Scientist: A tryptophan stands out among the helices of this site on ferritin, an iron-storage protein from Bacteroidota.

The target sequence is: MRIFTQPKKRKAMLSKNMESALNAQIRIEAESSQVYLAMASFAETQGFEGVSLFMYMHSDEERQHMLKFVKYINERGGHATISELSKPPLEYGSIKEMFQNLFDHEVKVSKSINDLVHISLQEQDYATHNFLQWYVAEQIEEEALARTILDKINLIGDDKGGLYLFDRDVQAITVQPSTASPAQ

The starting minibinder, of 93 residues, is: GVEEVMIILVEVYSMLYDLGDAELKKAMGGYAKLFNDLYDGEGDEEDFEELIKKIEKYLEYAIKKYGEDSEISKALRKLLELVKEEYEEFLNQ

Co-folded model of the target and the binder:
Amino acid sequence: MRIFTQPKKRKAMLSKNMESALNAQIRIEAESSQVYLAMASFAETQGFEGVSLFMYMHSDEERQHMLKFVKYINERGGHATISELSKPPLEYGSIKEMFQNLFDHEVKVSKSINDLVHISLQEQDYATHNFLQWYVAEQIEEEALARTILDKINLIGDDKGGLYLFDRDVQAITVQPSTASPAQ
Amino acid sequence: GVEEVMIILVEVYSMLYDLGDAELKKAMGGYAKLFNDLYDGEGDEEDFEELIKKIEKYLEYAIKKYGEDSEISKALRKLLELVKEEYEEFLNQ
């Protein structure tokens, strides 16, 4: 509902520096989605249906993270740009190597998010700082999940029976909702 | 004013990060749009009421987990107070 008498305060617009940094993050989130999709495809060829399903779901989640940035940039008067993406690797080695890659990737994404938070504070861009806090919390959860999975894989070692059970267990993770957070 | 709301919110997020409370941090981050709408001078009476209700839940959680006199509980109480003041100003326009 729009009232004819406008509030005196106008929505703060993004600085060019903040807009550029947020646009770089769109690419990072999009590449995350692509890498997880590539991991899903590879796991399927290796007979790990549960790992494949887990990676498909994570690919979709990373796409939603990318779209949230796109919408935010446009909402704040910027222009969200869609750029080229790097080709992901074709092969990911063992299941342990794949999840190590996933963890290392999530750590790098966390660093890029923290860099955005730093810029927002330097510029007193409180709206963007607030927007980013959802991602800060999400990355904490993503790193913790990846670490938990790696710990389980390390306990299993090369045991084929353990890998079979792991494949089933990781599938159960993908069927649980991560959060029921209201839309923003 | 609304700028004070956002400044205290920065402090709250910093405290939650230092405490390692990812669950509360994520919950509050889910309401980022409501805080930003308030900052932008947008939103209606229902938005204010929803935000106040959620901050009250965050405060209740923090008191239970960290104690009433903890710095995080004090900050959330101040956040709640500031948002209620903005709501009063909204209602009196």

Colleague: Every structure and binding outcome we discuss is computed, not measured.

Scientist: On binder helix 2, K26 lies against target A137 and forms salt bridges with E138 and E141, while binder loop residue E42 pairs with target K11. Does K26I/E42D make a better or a worse binder?

Colleague: A worse one, by prediction. D42 keeps its pairing, but I26, against target A137, E141 and A180, forms no salt bridges. That loss is the likelier cause, though the changes come together.

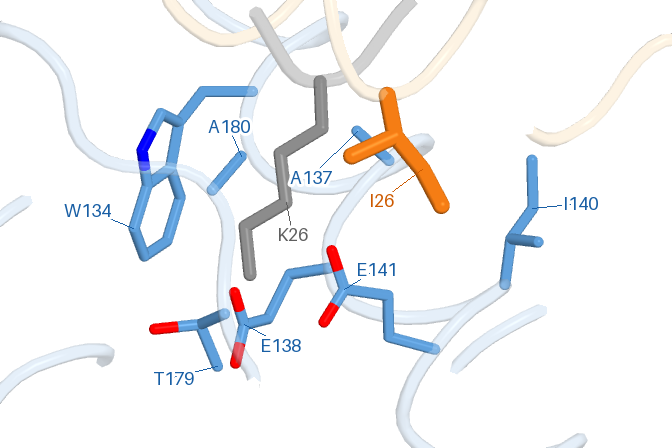
K26I near target A137, E138 and E141, with the old side chain gray, the new orange and target residues blue. Dashes in these pictures mark polar contacts in a single prediction; the description keeps to bonds found in a majority of the models.

Scientist: Binder G29, on helix 2, only grazes target W134. Does binding rise after G29A?

Colleague: Yes, predicted binding rises sharply, making this the running best. The pose shifts, and A29 rests on target Q133 and W134. The methyl probably fills a gap and may steady the helix.

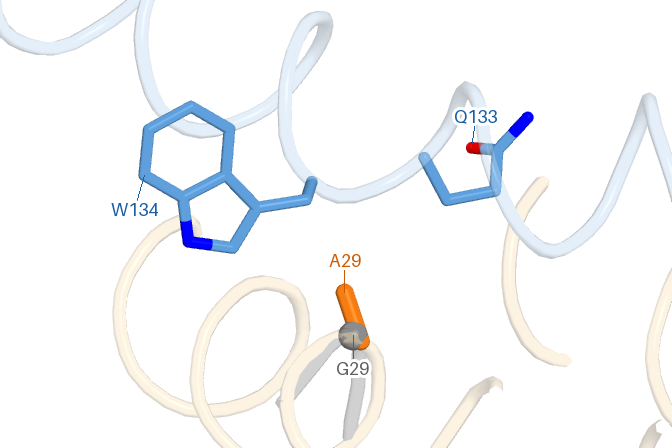
G29A beside target Q133 and W134, with the old binder laid onto the new pose.

Scientist: Binder K25 hydrogen-bonds to target Q133 and touches V136 and A137; Y61, on binder helix 3, now meets target P182. Is K25M/Y61L tighter, looser or the same?

Colleague: Tighter in the model, so both changes join G29A in the running best. The binder shifts again. M25 keeps V136 and A137 without the hydrogen bond, and L61 has no stable target contact. Methionine plausibly suits that nonpolar patch, but neither change can take sole credit.

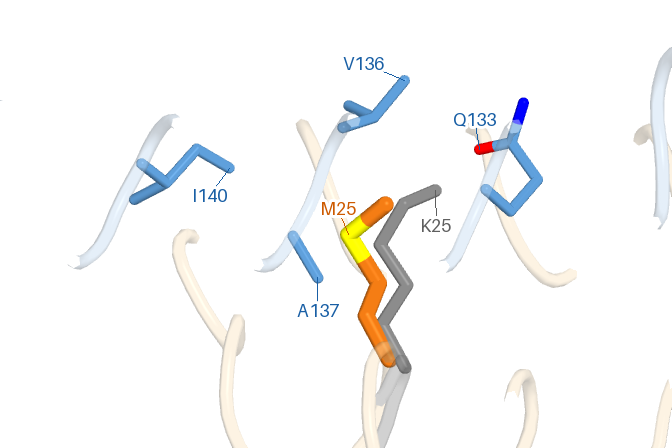
K25M beside target Q133, V136 and A137.

Scientist: Binder K26 still bridges to the target's two glutamates, and both it and A29 touch target W134. Is K26A/A29V better or worse?

Colleague: It is predicted to be far worse, and no reliable pose emerges. Alanine cannot form those bridges and valine may crowd the tryptophan; either could be responsible.

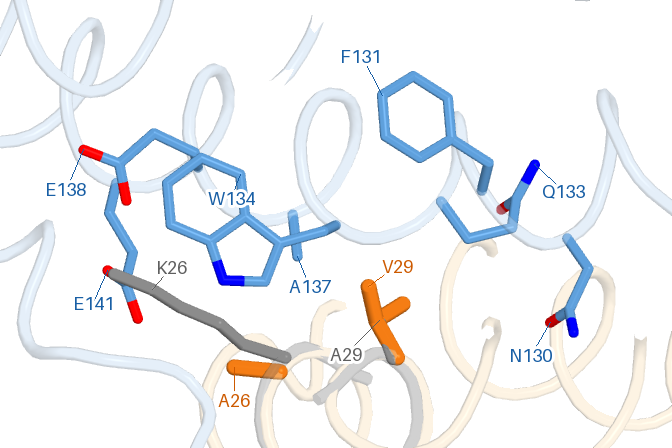
K26A/A29V laid onto the earlier pose, near target W134, E138 and E141.

Scientist: Y17, on binder helix 1, covers target V136 and I140. N36, on binder helix 2, hydrogen-bonds to target N130 and the backbone of A127. Does binding rise after Y17L/N36V?

Colleague: No, it is predicted to fall. L17 reaches only I140, and V36 touches A127 but makes neither hydrogen bond. Both losses may contribute.

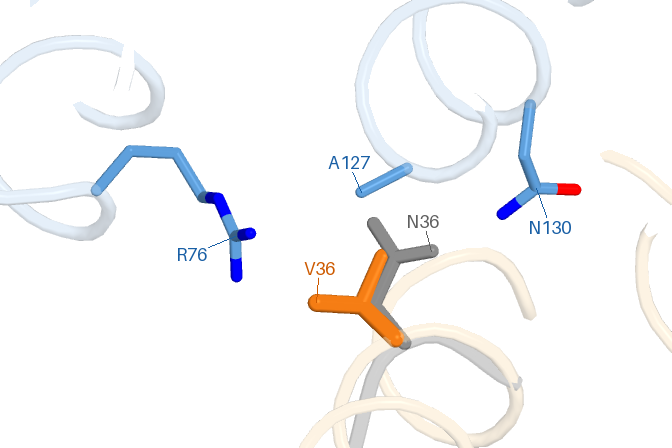
N36V near target A127 and N130, with the old binder laid onto the new pose.

Scientist: G30, on binder helix 2, has no lasting contact with the target. What is the verdict on G30E?

Colleague: About the same predicted binding, so glycine stays. The pose moves and E30 hydrogen-bonds to target W134, but an exposed bond may gain little over one to water.

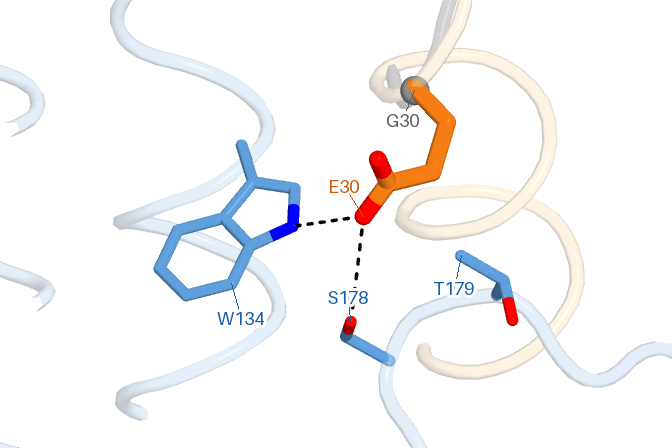
G30E near target W134, with the old binder laid onto the new pose.

Scientist: E23, early in binder helix 2, just brushes target E141. Does E23L make the binder better or worse?

Colleague: Much worse in the prediction, with no dependable placement on the target. That faint contact doesn't explain so large a drop.

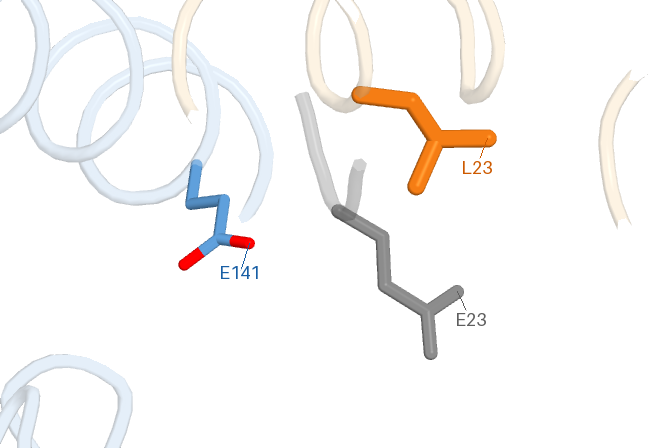
E23L laid onto the earlier pose, near target E141.

Scientist: Binder A27, on the same helix, has no consistent target partner. Does binding rise with A27S?

Colleague: No, computed binding stays about flat, and alanine remains. Serine finds no partner either, which probably explains the indifference.

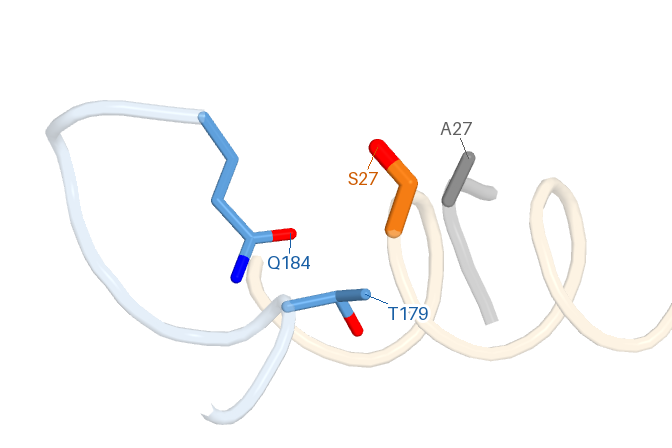
A27S with target T179 and Q184.

Scientist: F35, on binder helix 2, scarcely reaches target N130. Is F35Y tighter, looser or the same?

Colleague: Far looser, by prediction, and the candidate has no trustworthy pose. The added hydroxyl might disturb the binder's own packing, but the target contacts offer no explanation.

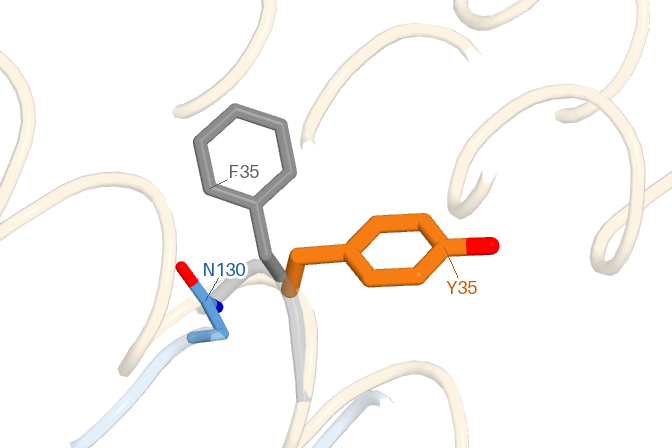
F35Y laid onto the earlier pose, near target N130.

Scientist: V10, on binder helix 1, nestles among target L121, Y126 and H129, while binder N36 bonds to target A127 and N130. Is V10M/N36F a better or a worse binder?

Colleague: A far worse one in the model. M10 keeps the same neighbors, and F36 meets target Y72, A127 and N130 without hydrogen bonds. Binder I7 also leaves target Y126. Lost bonds or extra bulk at either position may outweigh the added contacts.

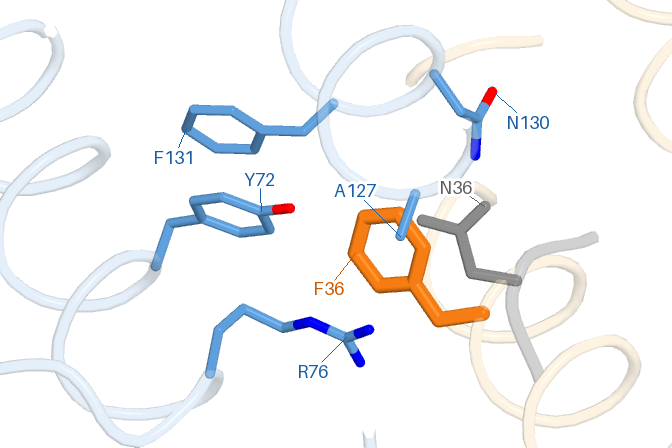
N36F among target Y72, A127 and N130.

Scientist: L9, on binder helix 1, makes only glancing contact with target N130. Does binding rise after L9H?

Colleague: No, predicted binding falls steeply. H9 gains a hydrogen bond to N130, but the pose shifts and binder E3 and I7 come off target Y126. A polar ring here seems to unsettle how helix 1 sits.

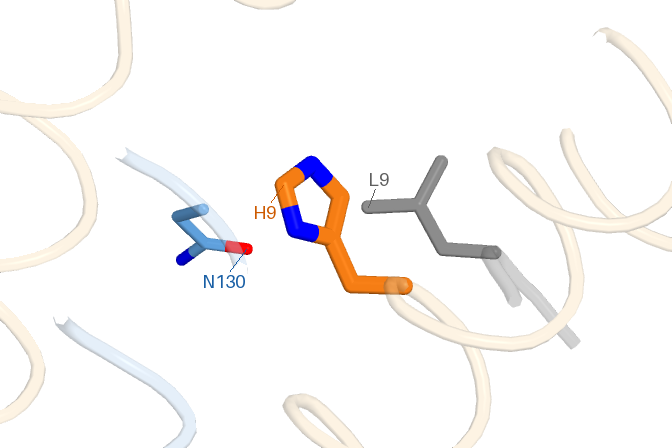
L9H beside target N130.

Scientist: And the verdict on L9I, replacing that same leucine at the edge of target N130?

Colleague: Much the same expected binding, so leucine stays. I9 still only skims N130, and binder Y13 picks up target H129. Keeping a similarly sized aliphatic side chain probably makes this tolerable.

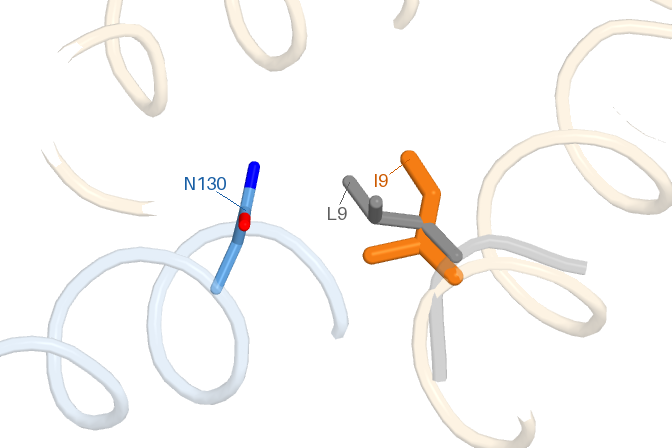
L9I beside target N130.

Scientist: Binder I7 leans on target Y126, and D40, late in binder helix 2, forms a salt bridge with target R76. Is I7E/D40E better or worse?

Colleague: Neither; it is predicted to be comparable and isn't kept. In a shifted pose, E7 hardly reaches Y126, while E40 retains R76 and adds target R10 and K11. Gains and losses may cancel.

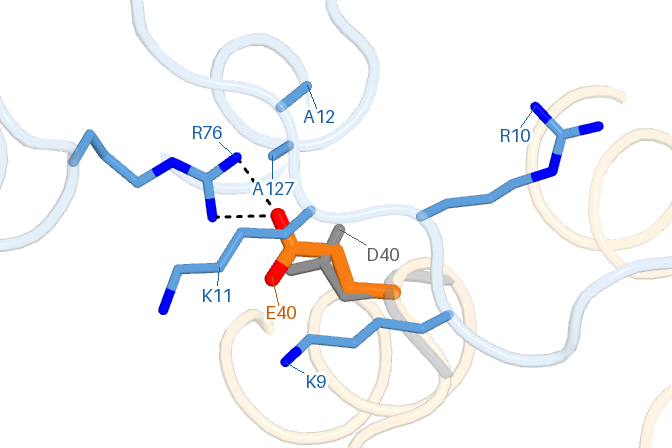
D40E near target R10, K11 and R76, with the old binder laid onto the new pose.

Scientist: A32, on binder helix 2, touches target N130 and shares a backbone hydrogen bond with it; binder A27 still lacks a partner. Does binding rise after A27E/A32S?

Colleague: No, modelled binding stays roughly level, and both alanines remain. E27 finds no partner, and S32 keeps both interactions, presumably because a backbone bond needs no particular side chain.

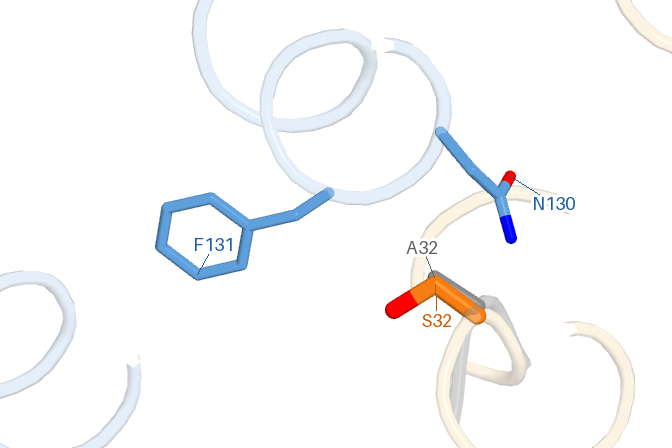
A32S near target N130 and F131.

Scientist: Y13, on binder helix 1, rests on target Q133, and A22, on binder helix 2, fits against target A137, I140 and E141. Is Y13S/A22M tighter, looser or the same?

Colleague: Far looser, by prediction. Both new residues keep those partners, yet binder E3 and V10 lose target Y126. Removing the ring or enlarging position 22 may disturb the fit, and the two effects can't be separated.

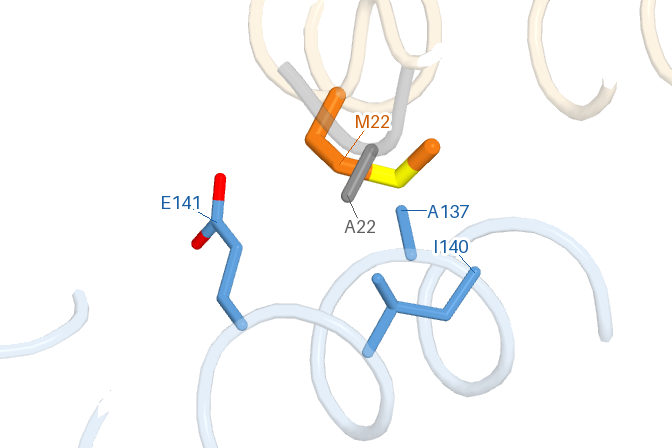
A22M against target A137, I140 and E141.

Scientist: Back at binder A32, with its packing and backbone bond to target N130, does A32N make a better or a worse binder?

Colleague: Neither; it stays comparable in the model and isn't carried forward. N32 preserves the packing and backbone bond, though binder A29 loses target Q133. The position appears to accept modest polar side chains without benefiting.

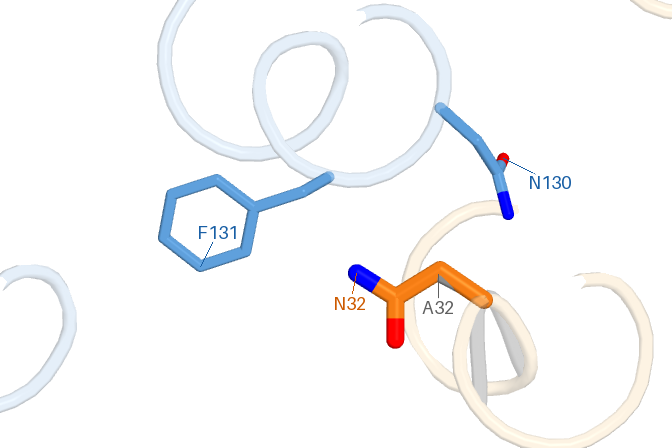
A32N near target N130 and F131, with the old binder laid onto the new pose.

Scientist: Which design is best overall?

Colleague: The one carrying K25M/G29A/Y61L, predicted to bind far better than the start, with a confidently modelled interface. Its sequence is: GVEEVMIILVEVYSMLYDLGDAELMKAMAGYAKLFNDLYDGEGDEEDFEELIKKIEKYLELAIKKYGEDSEISKALRKLLELVKEEYEEFLNQ

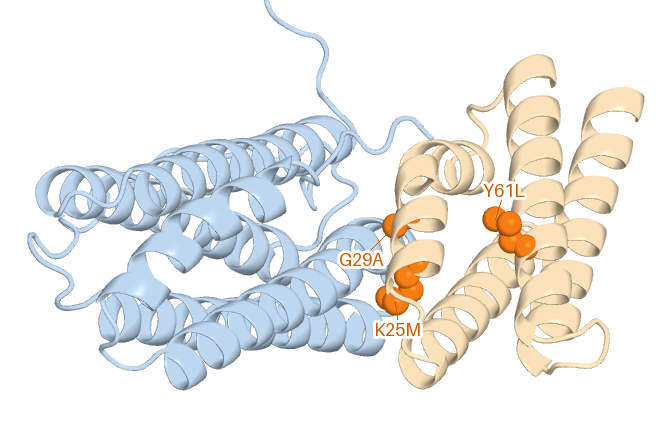
The final complex, with the target pale blue, the binder pale orange and side chains that differ from the start as orange spheres.

Scientist: What does this target want from a binder?

Colleague: The predictions favor two helices lying closely along the site. On binder helix 1, E3, M6, I7 and V10 gather around target Y126, while the tyrosines at 13 and 17 cover target Q133, V136 and I140.

On binder helix 2, the clearest preference is alanine at 29, against target Q133 and W134. The favored design also has a small residue at 22, methionine at 25 over the nonpolar patch, lysine at 26 for target E138 and E141, asparagine at 36 for target A127 and N130, and an acid at 40 for target R76. Binder positions 27, 30 and 32 tolerate the polar replacements tried.

The predictions disfavor L9H, E23L and F35Y, although the original residues hardly meet the target. Paired changes also caution against removing binder K26 or N36, shrinking the helix 1 tyrosines, or going larger at 10, 22 or 29 than the favored design does. An extra hydrogen bond alone is no assurance of tighter predicted binding.